# Reshaping an antibody against an HPr family protein

The target is an HPr family phosphocarrier protein from Planctomycetota, possibly just one domain of it. The binder is an antibody Fv of 237 residues.

Target sequence: MWAGEGTLDEPVCQTTVQIRSQNGLHLRPAMQFVDLANQYDCEITIGNEKRRGDAKSIMHVIGLAAAAGTRLEITAKGPRAEEAVEVLRAFMERQTFDEEPSEDKK

Starting design: VH: QVQLQESGPGLVKPSETLSLTCTVSGYSINSFDYLGWIRQPPGKGLEWIGSIVVGVTAFYNPSLKTRVTISVDTSKNQFSLKLSSVTAADTAVYYCARAMLVQGPNGGRRPSAFGIWGQGTMVTVSS VL: QSALTQPPSASGSPGQSVTISCTGTSSDVRYLNYVSWYQQHPGKAPKLMIYEVSKRASGVPDRFSGSKSGNTASLTVSGLQAEDEADYYCSSPASGGRLVFGGGTKLTVL

Backbone model:
């Protein structure tokens, strides 16, 4: 059996967010959340005691089925975890997830 | 051919607000772009002022945080810096910059270092 | 706070190699995995040379190389040419979503 060297403390950051948008975390904001999460090398999970998943997986995030008022926990471990959590928290607590696409691009 | 160009008053009086705009050409500012402001006092080194993740949040140098705001106007393809309550210590060349995108571990694109810079604009704080 | 320390100056003769160091604080050396290096000629904007320790930006000649050991990142300029005379800055992310620059190194080609 491999006996590993003593584990270095990985930065672990955690926050709780509440979905504020009346439409909940539907497909479009879920895709945007996943895009943001994939900007970071660290491991990121999202969920609550009912369901948890990989924040970098669109299937896991839409599977949360988070309606307005749902509280979710975001946990990041590894490189730049503190930055990742703040970016994802700020996105998730926007008053609206309104899709303001780049409508001027044609 | 992506270009960034700073504009704004070159002279600002003490206690007033320094306001600069960076105009982007050659591409449209996208959600989640990482855009920054960096300054350099005459004869001194580079100092990061702050960065914005477009549509999400901004991060600021703690020494400036109470006085700094970065904002984006996607309809004008511009982003801006406001620095309130200026003093002579805020005299510097101000640069805007955009992070380049690199491939992340899951195939996504992520911002890395500032690959594109404006030419810089000198702002002098003087009565 | 100054989290990155560079020597204020460095020099070498044409054709030689020069290495510029960038030493961070020791609390989390993994931030230096994202270190970048910028070249700045007088009166000009900084230009990205190296990112993520050792990756060259587009158009940067391979005589510019980067490395990292522990808490120190290094930029090596080999085959020095006159146009390499410039100021060089390292930069790295830090805790709290901060970005820091080193104090800069003036490279003189003798």
């Amino acid at each position: 059996m491999w006996a590993g060297e003593g584990t270095l403390d990985e930065p672990v950051c955690q926050t709780t967010v509440q979905i504020r948008s009346q439409n909940g975390l539907h497909l479009r904001p879920a895709m945007q959340f996943v895009d943001l999460a994939n900007q970071y090398d660290c491991e990121i999970t999202i969920g609550n005691e009912k369901r948890r998943g990989d924040a970098k997986s669109i299937m896991h995030v839409i599977g949360l089925a988070a309606a307005a008022g749902t509280r979710l926990e975001i946990t990041a471990k590894g490189p730049r975890a503190e930055e990742a959590v703040e970016v994802l928290r700020a996105f998730m607590e926007r008053q609206t997830f309104d899709e303001e696409p780049s409508e001027d691009k044609k | 051919q992506v270009q960034l160009q700073e504009s704004g008053p070159g002279l600002v009086k003490p206690s007033e607000t320094l306001s600069l705009t960076c105009t982007v050409s050659g591409y449209s500012i996208n959600s989640f772009d990482y855009l920054g402001w960096i300054r350099q006092p005459p004869g001194k080194g580079l100092e990061w002022i702050g960065s914005i993740v477009v549509g999400v949040t901004a991060f600021y140098n703690p020494s400036l945080k109470t006085r700094v705001t970065i904002s984006v106007d996607t309809s004008k393809n511009q982003f801006s810096l406001k620095l309130s309550s200026v003093t002579a210590a805020d005299t510097a060349v101000y640069y805007c910059a955009r992070a380049m995108l690199v491939q992340g571990p899951n195939g996504g694109r992520r911002p890395s270092a500032f690959g594109i810079w404006g030419q810089g604009t000198m702002v002098t704080v003087s009565s | 706070q100054s989290a990155l320390t560079q020597p204020p100056s460095a020099s070498g003769s044409p054709g030689q190699s020069v290495t510029i160091s960038c030493t961070g604080t020791s609390s989390d050396v993994r931030y230096l995995n994202y270190v970048s290096w910028y070249q700045q000629h007088p009166g000009k904007a900084p230009k990205l040379m190296i990112y993520e320790v050792s990756k060259r930006a587009s158009g940067v000649p391979d005589r510019f190389s980067g490395s990292k050991s522990g808490n120190t990142a290094s930029l090596t300029v080999s085959g020095l040419q006159a146009e390499d005379e410039a100021d060089y800055y390292c930069s790295s992310p830090a805790s709290g979503g901060r970005l820091v620059f080193g104090g800069g190194t003036k490279l003189t080609v003798l």

Binder residues carry H: for the heavy chain or L: for the light chain, numbered sequentially along each chain; residues without a prefix are the target's. Every structure and binding effect here comes from a computer prediction, and none is measured.

The starting design sits across two target helices and the loops beside them. H:Phe32, H:Val56, H:Thr57 and H:Phe59 cover a surface built around Leu36, Val87, Ala90 and Phe91. CDR-H3 meets Asn38, Gln39 and Asp41, while the light chain reaches Glu10, Asp41, Pro79, Arg80 and Glu82.

Each step alters the parent, meaning the best design so far, and is compared with it.

## Step 1: H:Asn30Thr

What happens when this CDR-H1 asparagine becomes threonine?

Result: Predicted binding is essentially unchanged. Neither small polar side chain keeps a steady hold on the target, so although the pose shifts, the position has no contact to lose. The parent stays.

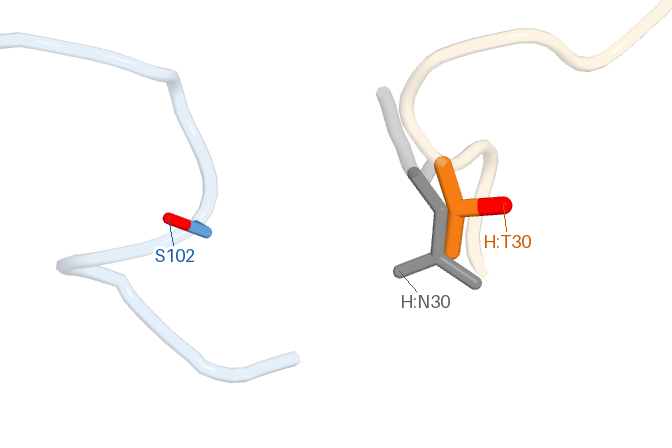
H:Asn30Thr near target Ser102, with the old side chain in gray, the new one in orange and the target in blue. Each close-up shows one of several predicted models, with close polar atoms joined by dashes; the description keeps to bonds found in a majority of the models.

## Step 2: H:Phe59His

How does histidine compare with phenylalanine in CDR-H2?

Result: The variant is expected to be a much weaker binder. H:Phe59 lies against Val87 and the flanking Glu83 and Glu86, whereas the histidine variant cannot be placed reliably. A smaller, more polar ring probably makes a poorer cover for the valine and the glutamates' carbon stems. Phenylalanine stays.

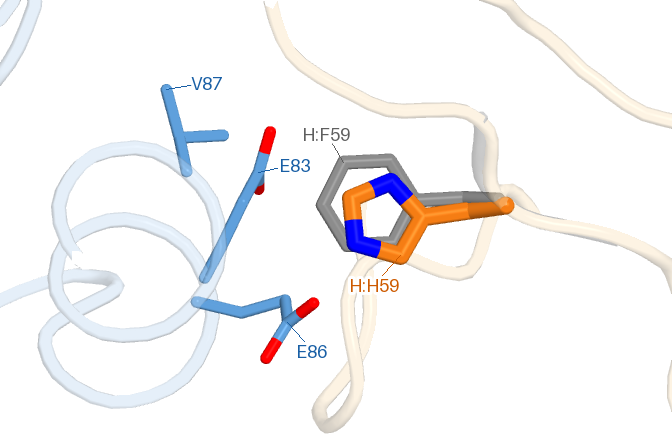
H:Phe59His laid onto the parent's pose, with target Glu83, Glu86 and Val87.

## Step 3: L:Tyr34Phe

What does removing one hydroxyl from CDR-L1 do?

Result: A weaker binder is expected. L:Tyr34 hydrogen-bonds to Asp41 and rests on Pro79 and Arg80. Phenylalanine keeps the ring but has no hydroxyl to offer the aspartate, a likely cause, though the variant's pose is too uncertain to confirm it. The substitution is dropped.

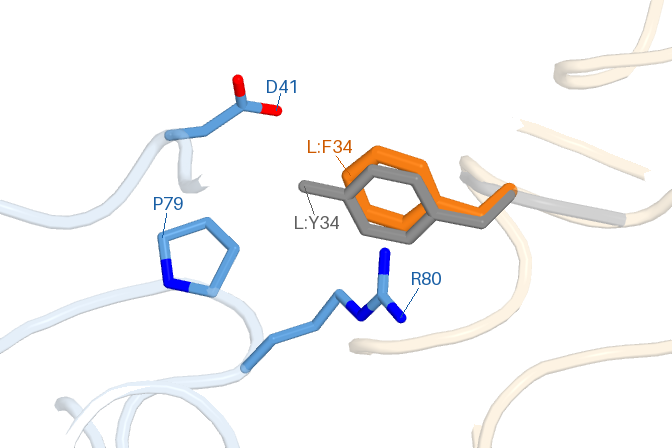
L:Tyr34Phe laid onto the parent's pose, with target Asp41, Pro79 and Arg80.

## Step 4: H:Phe32Leu and H:Arg109Ala

How do smaller side chains fare in CDR-H1 and CDR-H3 together?

Result: This pair is expected to bind more weakly. In the parent, H:Phe32 spans Gln32, Asp35, Leu36 and Phe91, while H:Arg109 only grazes Gln39. Losing the broad aromatic face is the more obvious suspect, but the substitutions come together and yield no dependable pose, so either could be responsible. Neither is kept.

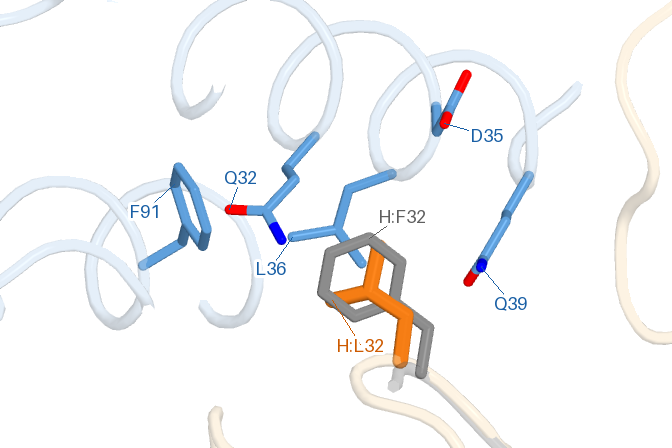
H:Phe32Leu with target Gln32, Asp35, Leu36, Gln39 and Phe91.

## Step 5: L:Asp28Tyr

What follows from trading a CDR-L1 acid for an aromatic ring?

Result: The variant is expected to bind about as well as the parent. L:Asp28 just brushes Pro11, and the tyrosine finds no lasting partner. This fringe position seems to contribute little with either chemistry, and the parent is retained.

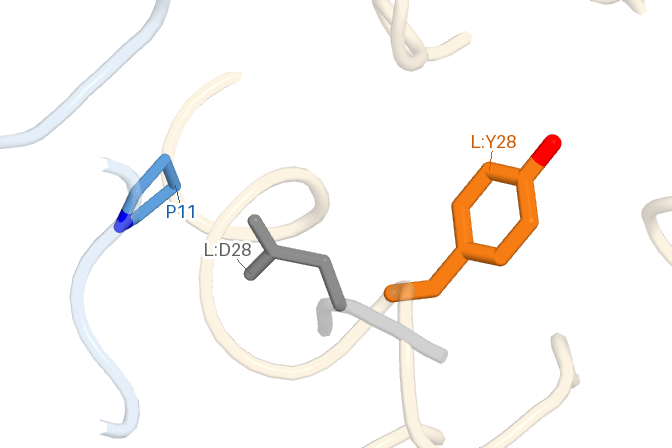
L:Asp28Tyr with target Pro11.

## Step 6: H:Val53Met and H:Phe59Thr

What if one CDR-H2 side chain grows while another shrinks?

Result: The expectation is a far weaker binder. H:Val53 makes only glancing contact with Leu36 and Val87, while H:Phe59 covers Glu83, Glu86 and Val87; the variant has no trustworthy placement. Like histidine in step 2, threonine is smaller and more polar than phenylalanine, which fits a need for a large nonpolar face here. The methionine's share is unknown, and both are discarded.

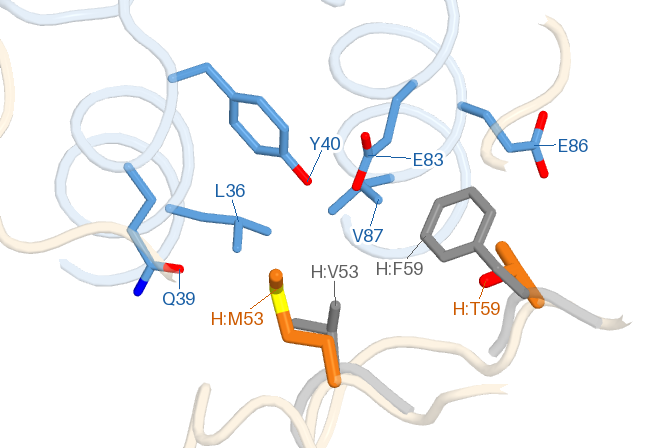
H:Val53Met and H:Phe59Thr with target Leu36, Gln39, Tyr40, Glu83, Glu86 and Val87.

## Step 7: H:Thr57Ile and L:Ser95Gly

How does an isoleucine in CDR-H2 do alongside a glycine in CDR-L3?

Result: The new design is expected to be a stronger binder. In a shifted pose, H:Ile57 keeps threonine's contacts with Val87 and Ala90 and also reaches Glu86. L:Ser95 has only a faint contact with Glu82, and glycine has no steady one.

Exchanging a hydroxyl for more hydrocarbon plausibly suits the valine and alanine, but glycine may also let its loop settle differently, so the credit cannot be divided. Both enter the new parent.

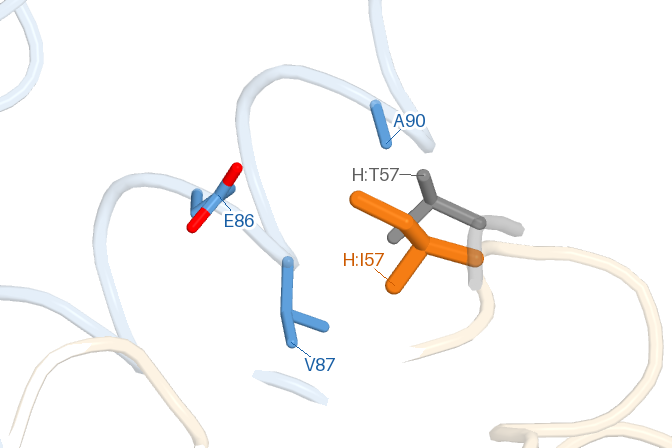
H:Thr57Ile with target Glu86, Val87 and Ala90.

## Step 8: H:Pro111Leu

What does leucine do in place of this CDR-H3 proline?

Result: Much weaker binding is expected. H:Pro111 sits against Gln39, and with leucine the complex cannot be modelled with confidence. Proline restricts the backbone, so it may also brace the loop that presents H:Asn106 and H:Arg110 to the target. The proline remains.

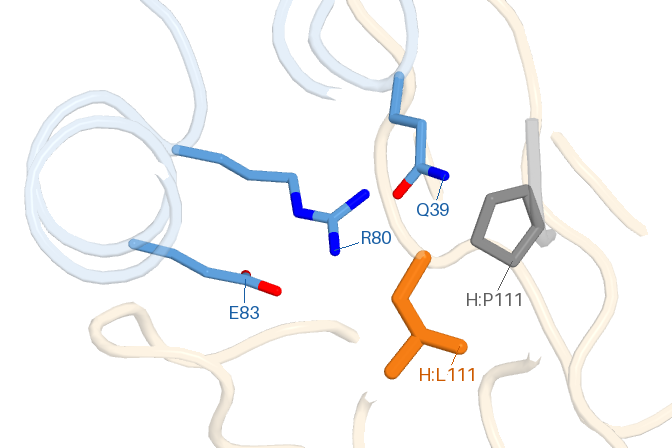
H:Pro111Leu laid onto the parent's pose, with target Gln39, Arg80 and Glu83.

## Step 9: L:Asn33Asp

What comes of adding a negative charge to CDR-L1 with little change in size?

Result: A stronger binder is expected. Neither residue touches the target consistently, but the pose moves: H:Pro105 gains contact with Asn38, and L:Arg30 loses its salt bridge to Glu10. These changes do not clearly explain the gain, which may be indirect. The aspartate is carried forward.

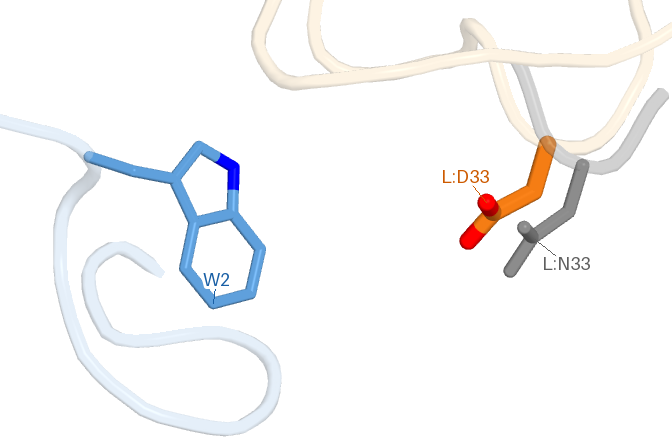
L:Asn33Asp with target Trp2.

## Step 10: H:Val54Phe

How does a bulkier hydrophobic residue fare in CDR-H2?

Result: This variant is expected to be a far weaker binder. Neither valine nor phenylalanine makes steady target contact, yet the pose shifts and H:Pro105 comes away from Asn38. That seems little to explain so large a drop; the ring may distort the loop carrying H:Val56, H:Ile57 and H:Phe59. Valine is retained.

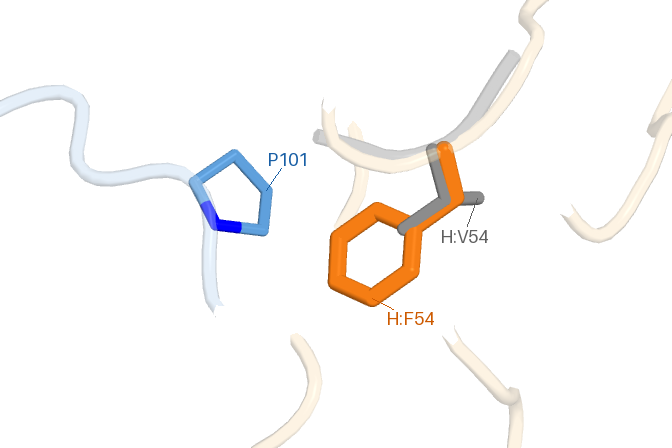
H:Val54Phe with target Pro101.

## Step 11: H:Asn106Tyr and L:Tyr34Lys

What if CDR-H3 gains a tyrosine while CDR-L1 gives one up?

Result: Expected binding is much weaker. In the parent, H:Asn106 nestles against Asn38 and hydrogen-bonds to it, while L:Tyr34 hydrogen-bonds to Asp41 and contacts Pro79 and Arg80. No reliable pose emerges for the variant.

Lysine could in principle pair with Asp41, but it lacks the ring and would bring positive charge near Arg80. Tyrosine may also be too bulky for asparagine's place. The effects cannot be separated, and neither substitution is kept.

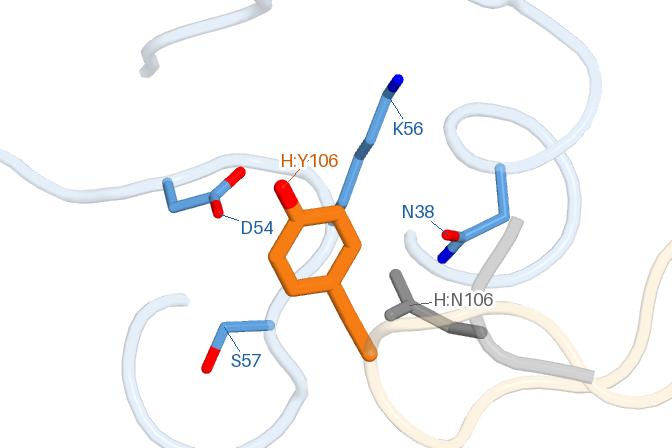
H:Asn106Tyr with target Asn38, Asp54, Lys56 and Ser57.

## Step 12: H:Tyr34Arg

What happens when the heavy chain's Tyr34, in CDR-H1, becomes arginine?

Result: The design is expected to be a much stronger binder. The tyrosine has no steady target partner, whereas arginine forms a salt bridge with Glu83 and a hydrogen bond to Tyr40. Nearby, H:Phe32 gains a backbone hydrogen bond to Gln39.

Arginine's long reach and charged, hydrogen-donating tip appear to suit this polar spot. It also comes close to the target's Arg80, but the new bonds seem to outweigh any repulsion. This becomes the parent.

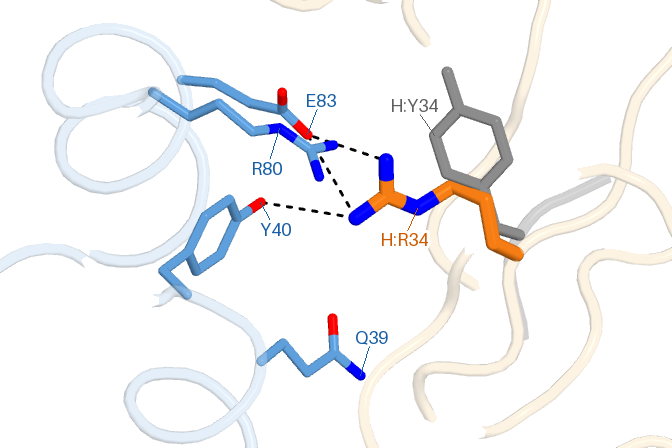
H:Tyr34Arg with target Gln39, Tyr40, Arg80 and Glu83.

## Step 13: H:Ile52Ala

What does trimming this CDR-H2 isoleucine to alanine do?

Result: No appreciable change in binding is expected. Neither residue engages the target steadily. Elsewhere, H:Val53 settles onto Val87 and H:Arg110 lies closer against Asp41, while L:Arg30 leaves Pro11. These adjustments apparently add up to little, and the parent stands.

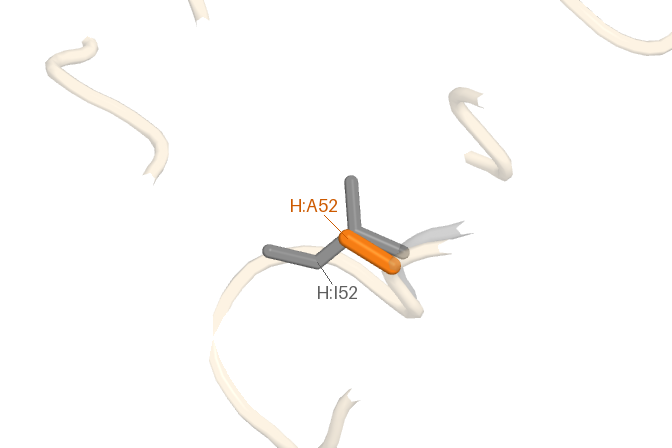
H:Ile52Ala, with no target residue close enough to be drawn.

## Step 14: L:Gly96Leu

How does giving this CDR-L3 glycine a side chain turn out?

Result: Predicted binding stays roughly level. Glycine hydrogen-bonds to Glu82 through its backbone, while leucine leans against the same glutamate instead. One contact seems to compensate for the other, and glycine is kept.

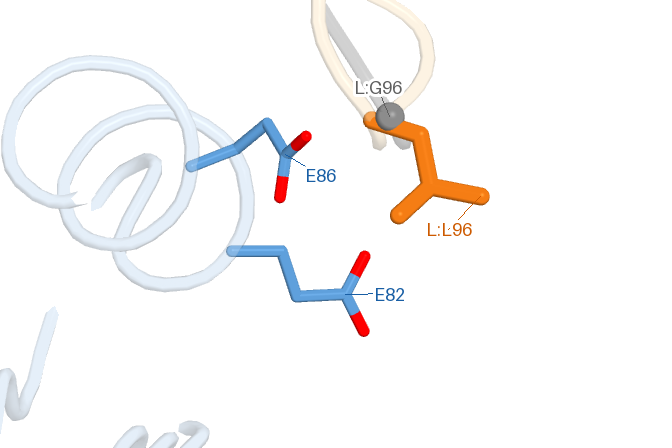
L:Gly96Leu with target Glu82 and Glu86.

## The final design

The best design is the one from step 12, carrying H:Tyr34Arg, H:Thr57Ile, L:Asn33Asp and L:Ser95Gly. It is expected to be a much stronger binder than the starting design, and its interface is modelled with confidence.

Final design: VH: QVQLQESGPGLVKPSETLSLTCTVSGYSINSFDRLGWIRQPPGKGLEWIGSIVVGVIAFYNPSLKTRVTISVDTSKNQFSLKLSSVTAADTAVYYCARAMLVQGPNGGRRPSAFGIWGQGTMVTVSS VL: QSALTQPPSASGSPGQSVTISCTGTSSDVRYLDYVSWYQQHPGKAPKLMIYEVSKRASGVPDRFSGSKSGNTASLTVSGLQAEDEADYYCSSPAGGGRLVFGGGTKLTVL

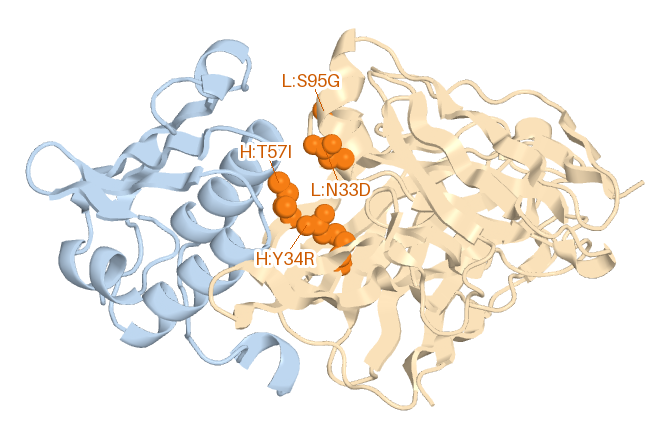
The final complex, with the target in pale blue, the binder in pale orange and side chains that differ from the start as orange spheres.

## What this target wants

The predictions favor nonpolar cover over Leu36, Val87, Ala90 and Phe91, supplied by H:Phe32, H:Val56, H:Ile57 and H:Phe59. The evidence is clearest for a large hydrophobic ring at H:59. Positions H:32 and H:57 change only in paired substitutions, and H:56 is untested.

Beside that patch, they favor well-placed polar partners. Arginine at H:34, reaching Glu83 and Tyr40, gives the largest predicted gain. L:34 is best left as tyrosine, with its hydroxyl for Asp41 and its ring for Pro79 and Arg80. CDR-H3 contributes H:Asn106 at Asn38, H:Arg110 at Asp41 and H:Pro111 at Gln39. Aspartate at L:33 is also favored, for reasons that remain unclear.

H:30, H:52, L:28 and L:96 tolerate the substitutions tried, with no predicted benefit. The changes to avoid are smaller polar residues at H:59, loss of the L:34 hydroxyl, leucine for H:Pro111, and a bulky ring at H:54, even though that position has no steady contact with the target.